The surface this binder covers is a patch of helices and neighbouring loops on a bacterial carboxymuconolactone decarboxylase-like domain-containing protein, where charged side chains lie among aromatic rings and leucines.

Target sequence: MPRIQLPTPDDEPEAFALLRAKRGHAPNAQIFRTLATCPEILEVFIPMADAVRDGCGIDPKLREMAIVMACQTMGTHYEHDPHWNRALKEGVLKEQMQALWDFEKSALFSDLEKAVLRLARDATRAPAQVSDKVWGDVYHGLGQKQSVALLFNIGWYNMTGRLTGPLELSNEADFTRL

The starting minibinder, with 73 residues in three helices and their loops: SDEALLRLMQEAEAEIEANEGSDDAEAVARKYAKRLKAMLDERRANGEGSEDNPLDQEAIVLIIDLQDIFNGF

Here is the predicted structure of the unmutated complex.
Amino acid sequence: MPRIQLPTPDDEPEAFALLRAKRGHAPNAQIFRTLATCPEILEVFIPMADAVRDGCGIDPKLREMAIVMACQTMGTHYEHDPHWNRALKEGVLKEQMQALWDFEKSALFSDLEKAVLRLARDATRAPAQVSDKVWGDVYHGLGQKQSVALLFNIGWYNMTGRLTGPLELSNEADFTRL
Amino acid sequence: SDEALLRLMQEAEAEIEANEGSDDAEAVARKYAKRLKAMLDERRANGEGSEDNPLDQEAIVLIIDLQDIFNGF
């Protein structure tokens, strides 16, 4: 259901060779196939995505919760489901994931977890309207470096959601959210 | 049974390792992700498994890793 004709390895052999070199196999992920349309963007996208993922020491559980919250807030599915699974792998409880959208009223989340989720939601909805309290709770919990890196992660998935959502990209048919 | 799940997990790990870096890696990952998921579902339907069962938790992590292989994340 993509809104564009996704390139194949035959269409863009050099772009797919770059993907294979950087990721160890020919990827099926539609976001990377989309980026093969613009190889000059793909070339810098891959190392930037790796740097954002490394996250400057952010707890991976908090990072994945923030990413999933940003996806839920945008209503984008493509990155929501893989990151839901990655949150589980990082040790977020399934009952926490099931309660994520209603985190404000849930007893399953710590104050810091709620602060992170609140920042992800509010920065996604209206980045210029993030309040001093929402920012302050994250800043005092994580410190400056990790709070800025958290915003980079939120912003990164907002950006990719604006690519993957409008293009109607999808995960593989037999991929399942766990 | 726990024995059957453990055997399937060991088979999956061996086949993924044998096909690492090959054109067949994604097809192997799809095959075992489906089989492991079906076995977890059957275990829960039979009252055998749970999200608190350590073996089931290990199987879930393996399914996630296998799905990352064929989904390209």

The binder's third helix supplies most of the interface, facing target N85, R86 and K89 and the target loop from N171 to L178. All structures here are modelled, and every effect on binding is an estimate that no experiment has tested. Each variant is made from, and compared with, the baseline, meaning the best design so far.

What happens when I63V and Q67N shorten two side chains in the binder's third helix?

Result: The pair is predicted to weaken binding greatly. In the baseline, binder I63 rests against target L178, while binder Q67 meets target F175 and hydrogen bonds to T176. The variant cannot be placed reliably on the target, so its contacts are unknown.

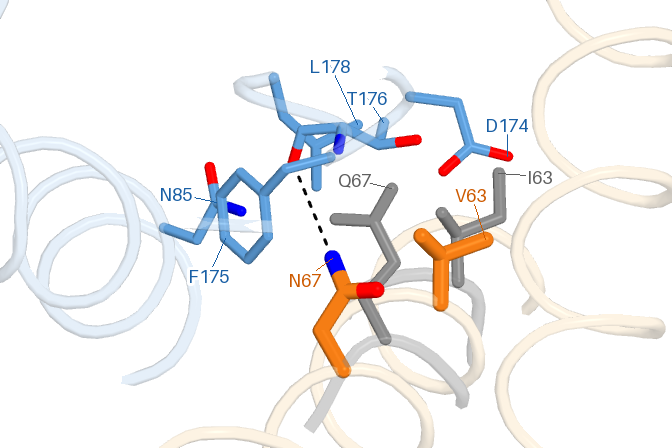
Q67N and I63V are shown near target F175, T176 and L178, with old side chains gray, new ones orange and target residues blue. The close-ups each come from a single predicted structure, whose polar contacts are dashed; the discussion ignores those that don't recur across predictions.

What about M9I in the first helix, with G72W in the binder's tail?

Result: This variant underperforms in silico. Binder position 9 makes no lasting contact either way. The tryptophan lies against target R23, F32 and R53, but glycine's backbone hydrogen bond to R23 disappears, as does a bond from binder Q67 to target T176. Added bulk need not improve an interface.

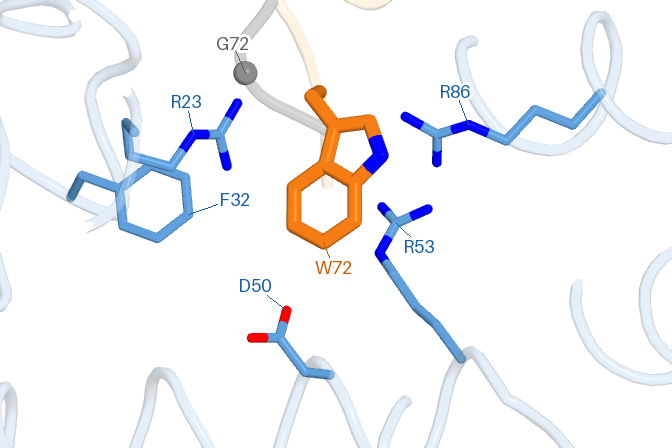
G72W is shown near target R23, F32 and R53, with the old binder laid onto the new pose.

Does one extra methylene matter, as in D68E on the third helix?

Result: The modelled interaction gets stronger, and D68E enters the baseline. Both acids form a salt bridge with target R86. Glutamate's longer reach may allow a more comfortable geometry, though the contacts alone do not explain the gain.

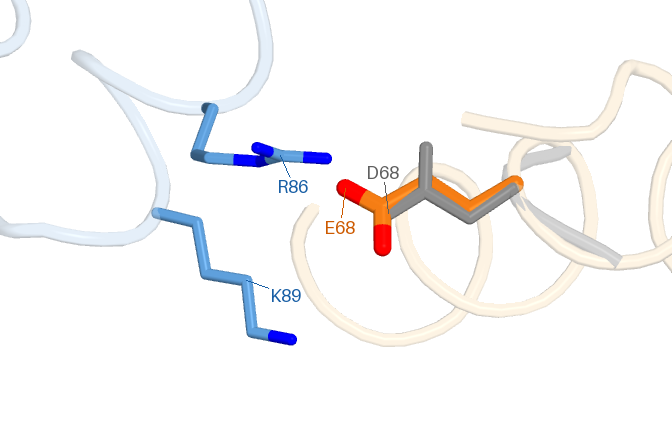
D68E is shown beside target R86 and K89.

How does I64V in the third helix combine with F73H at the binder's end?

Result: The variant is a better predicted binder, and both substitutions are kept. Valine retains target N85 and K89 while giving up L178. Histidine sits against target Y78, E79 and P82 as phenylalanine does, and adds hydrogen bonds to E79 and N171. Binder Q57 and I60 also engage target L88. Either substitution could be responsible.

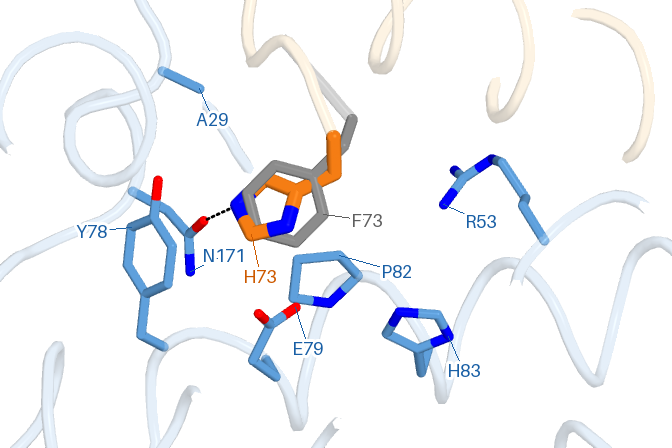
F73H is shown among target Y78, E79, P82 and N171.

Suppose E68D and H73F restore two starting residues: what follows?

Result: Binding is predicted to weaken. Aspartate keeps the salt bridge to target R86 but lacks the one glutamate now makes to R53, consistent with the earlier preference for the longer acid. The phenylalanine also leaves histidine's site for target F32, F45 and A49.

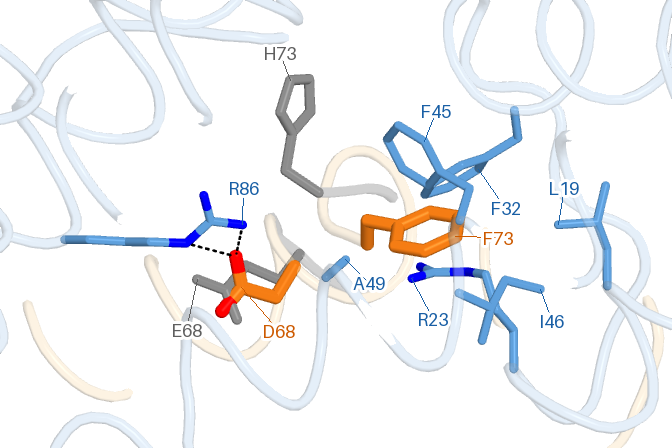
H73F and E68D are shown with target F32, F45, A49 and R86.

What do R44Q in the second helix and F70R in the third do together?

Result: The modelled interaction gets much weaker. Glutamine removes a positive charge near target K94, which ought to be harmless. Arginine forms a salt bridge with target E172 but loses the ring's contacts with D174 and F175, and binder N71 lets go of target N171. Losing the ring seems the likelier cause.

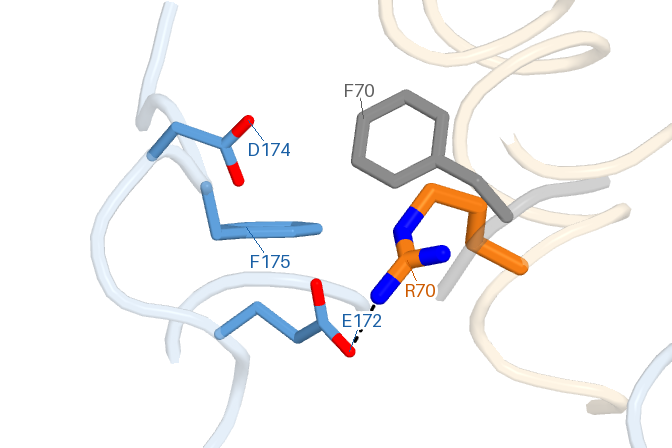
F70R is shown against target E172, D174 and F175.

How does E51D, in the loop before the third helix, fare alongside G72W?

Result: This is a far poorer predicted binder. Aspartate meets target L93 and avoids glutamate's closeness to the negative target E95. Tryptophan leans on target R23, while binder F70 loses target D174 and F175. The bulky residue may disturb its neighbours, although the pairing leaves that uncertain.

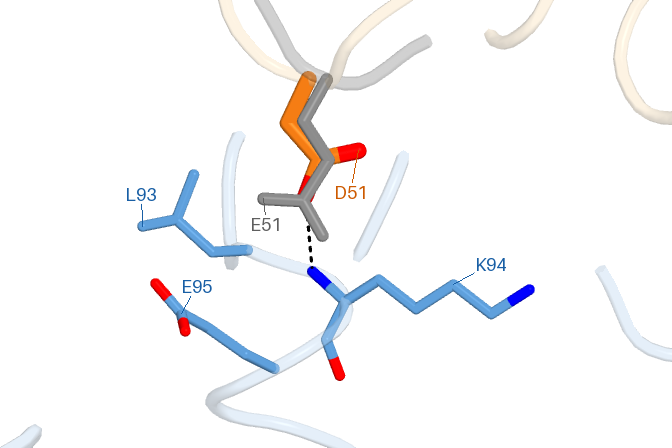
E51D is shown beside target L93, K94 and E95.

And if E51D comes with its loop neighbour D52K and with H73F?

Result: The trio outperforms in silico and becomes the baseline. Binder D52 has no stable partner, whereas lysine touches target L93 and forms a salt bridge with E95. Binder D51 again meets target L93, and F73 occupies the site at target Y78, E79 and P82 without histidine's hydrogen bonds. Better charge matching is a plausible explanation, but no substitution is isolated.

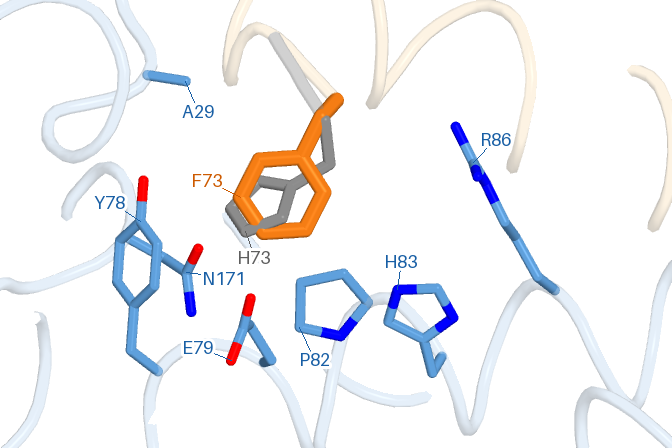
H73F is shown among target A29, Y78, E79 and P82.

What does A25E do in the second helix?

Result: Predicted binding is essentially unchanged, so the baseline stays. Alanine only grazes target H25, while glutamate hydrogen bonds to it. Such a bond may do little more than repay the cost of displacing water.

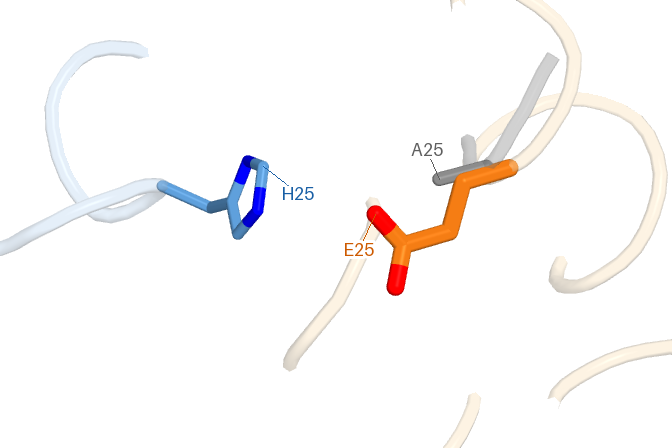
A25E is shown next to target H25.

Where do D51E in the loop and N71S in the third helix lead?

Result: They are predicted to weaken binding sharply. Glutamate preserves the contacts with target L93 and K94. Serine still touches target F175 but loses asparagine's hydrogen bonds to target N171 and the E172 backbone, suggesting that it is too short for this site.

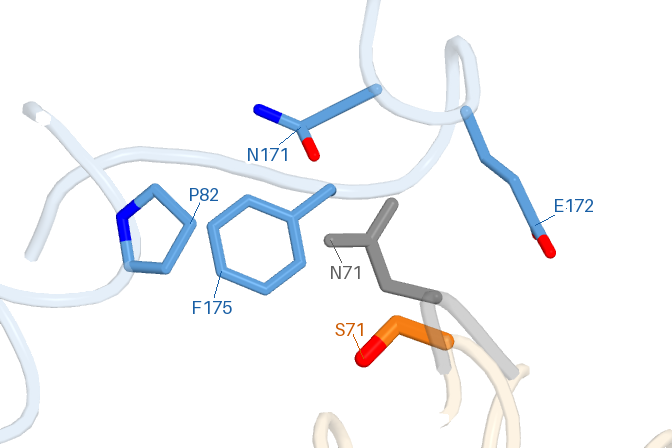
N71S is shown with target N171, E172 and F175.

What about D51L in the loop, plus D65Q and N71W in the third helix?

Result: The variant underperforms by a wide margin in silico. Leucine loses the hydrogen bond to the target K94 backbone, and glutamine gives up a salt bridge with target K89. Tryptophan reaches target Y78, E79 and P82 and still bonds to N171, but no longer to the E172 backbone. Any of these polar losses could contribute.

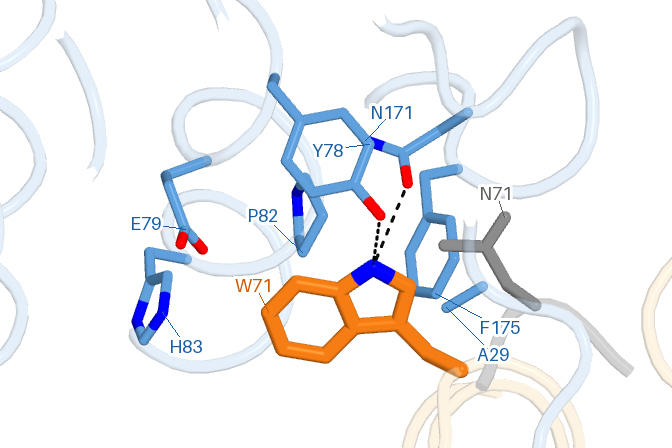
N71W is shown among target Y78, E79, P82, N171 and F175.

What happens when A25E is paired with K37I, also in the second helix?

Result: The pair is predicted to strengthen binding and is carried forward. Glutamate again bonds to target H25, and isoleucine takes over lysine's contacts with target T176 and L178. Since A25E alone changes little on this same baseline, K37I appears decisive, by itself or in combination. An uncharged, branched side chain probably suits those neighbours better.

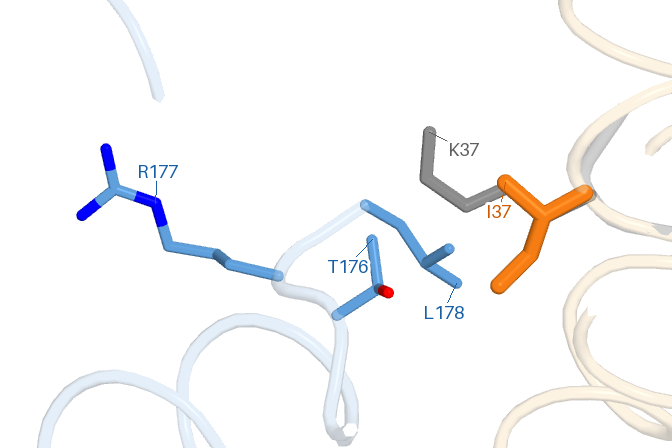
K37I is shown beside target T176, R177 and L178.

How does that helix respond to E26T with I37H?

Result: A much poorer predicted binder emerges. Threonine loses glutamate's hydrogen bond to target N28. Histidine bonds to target T176 and the A173 backbone but abandons L178. The whole binder shifts, and its R30 loses a salt bridge with target D174, so the cost may be spread widely.

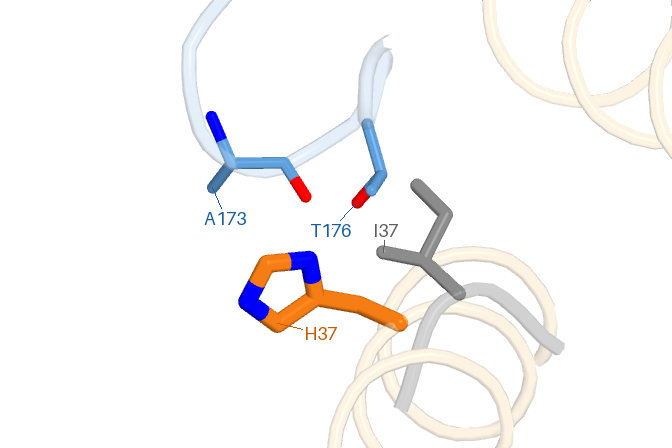
I37H is shown near target A173 and T176, with the old binder laid onto the new pose.

What does Q67N do by itself in the third helix?

Result: The modelled interaction gets weaker. Asparagine still touches target F175 but misses the hydrogen bond to the T176 backbone. The amide group is the same, so reach is probably what matters.

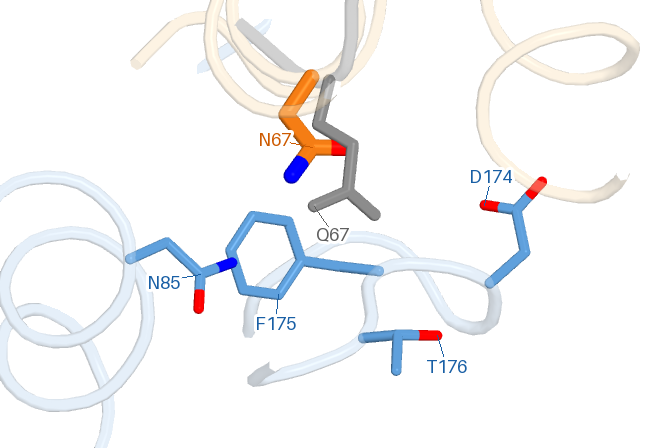
Q67N is shown with target F175 and T176.

And Q67G, together with K52L in the loop?

Result: Predicted binding weakens greatly. Glycine loses both target F175 and T176, and may also destabilize the helix. Leucine stays against target L93 but cannot replace lysine's salt bridge with E95. The two effects cannot be separated here.

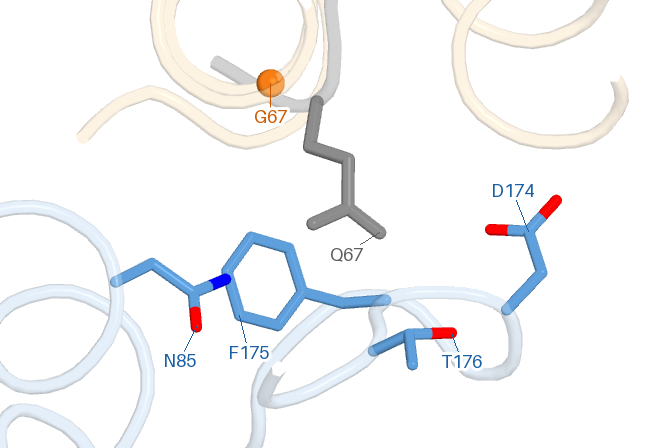
Q67G is shown near target F175 and T176.

How does the third helix take the conservative substitution V61L?

Result: It underperforms in silico. Both side chains rest on target K89, yet binder D51 and K52 lose target L93, and the hydrogen bond to the target K94 backbone goes too. The larger leucine may hold the binder's loop away.

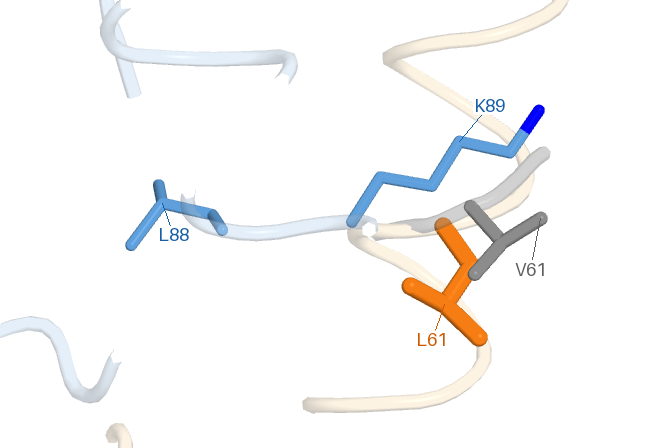
V61L is shown beside target L88 and K89.

What comes of D51S in the loop, with V64I and F70S in the third helix?

Result: The modelled interaction becomes far weaker. Isoleucine regains target L178, but binder S51 leaves target L93 and K94, and binder S70 merely brushes target E172, where phenylalanine spans E172, D174 and F175. Those losses apparently outweigh anything isoleucine adds.

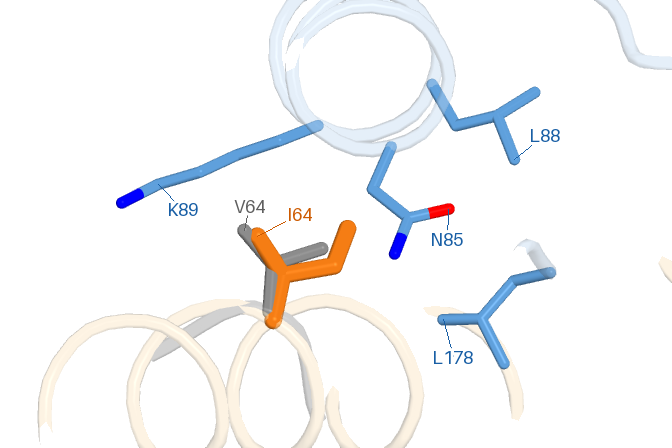
V64I is shown with target N85, K89 and L178.

What if V64I instead accompanies F70R and N71E on the same helix?

Result: This is a much poorer predicted binder. Isoleucine again reaches target L178, but arginine loses target D174, and glutamate trades asparagine's hydrogen bonds for contact with target P82 as the binder shifts. Repulsion between the new acid and target E172 may contribute.

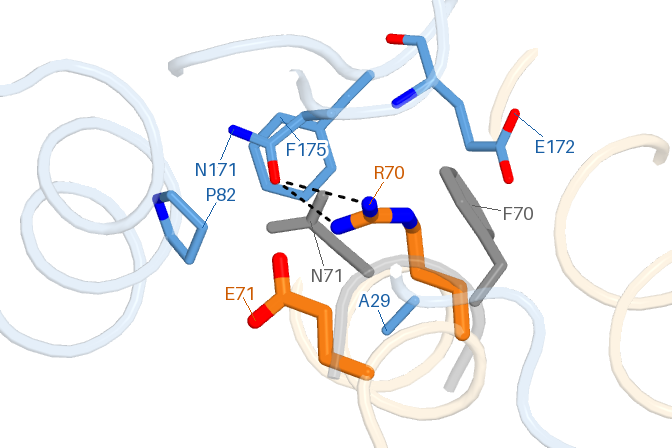
N71E and F70R are shown near target P82, N171, E172 and F175, with the old binder laid onto the new pose.

The best design overall carries A25E, K37I, E51D, D52K, I64V and D68E, and it far outperforms the start in silico: SDEALLRLMQEAEAEIEANEGSDDEEAVARKYAKRLIAMLDERRANGEGSDKNPLDQEAIVLIVDLQEIFNGF

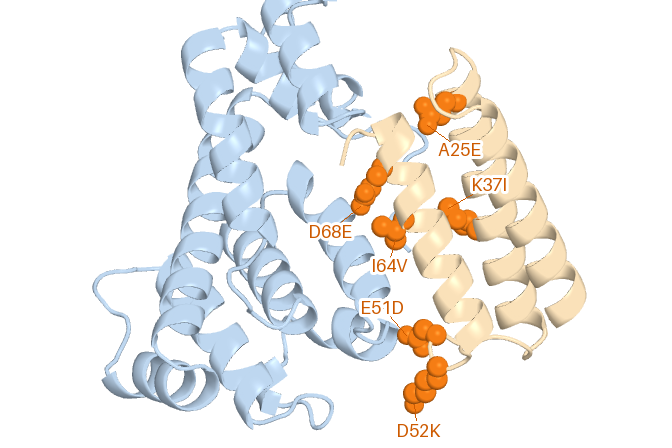
The whole final complex is shown with the target pale blue, the binder pale orange and side chains that differ from the start as orange spheres.

What, then, does this target want? The predictions favor a third helix that meets the target loop from N171 to L178 with an aromatic ring at binder position 70, asparagine at 71 and glutamine at 67, both amides reaching the target backbone. On that helix, they favor glutamate at 68 for target R86, with compact valines at 61 and 64 and a retained acid at 65 around target K89, though the evidence for 64 and 65 comes only from combined substitutions.

Around this core, the models prefer hydrophobic binder I37 against target T176 and L178, binder E26 bonded to target N28, and the binder pair D51 and K52 facing target L93 to E95. Either phenylalanine or histidine can serve at binder position 73. The predictions argue against shortening 67 or enlarging 61 and, less directly, against removing the ring at 70, replacing the asparagine at 71 or putting tryptophan at 72.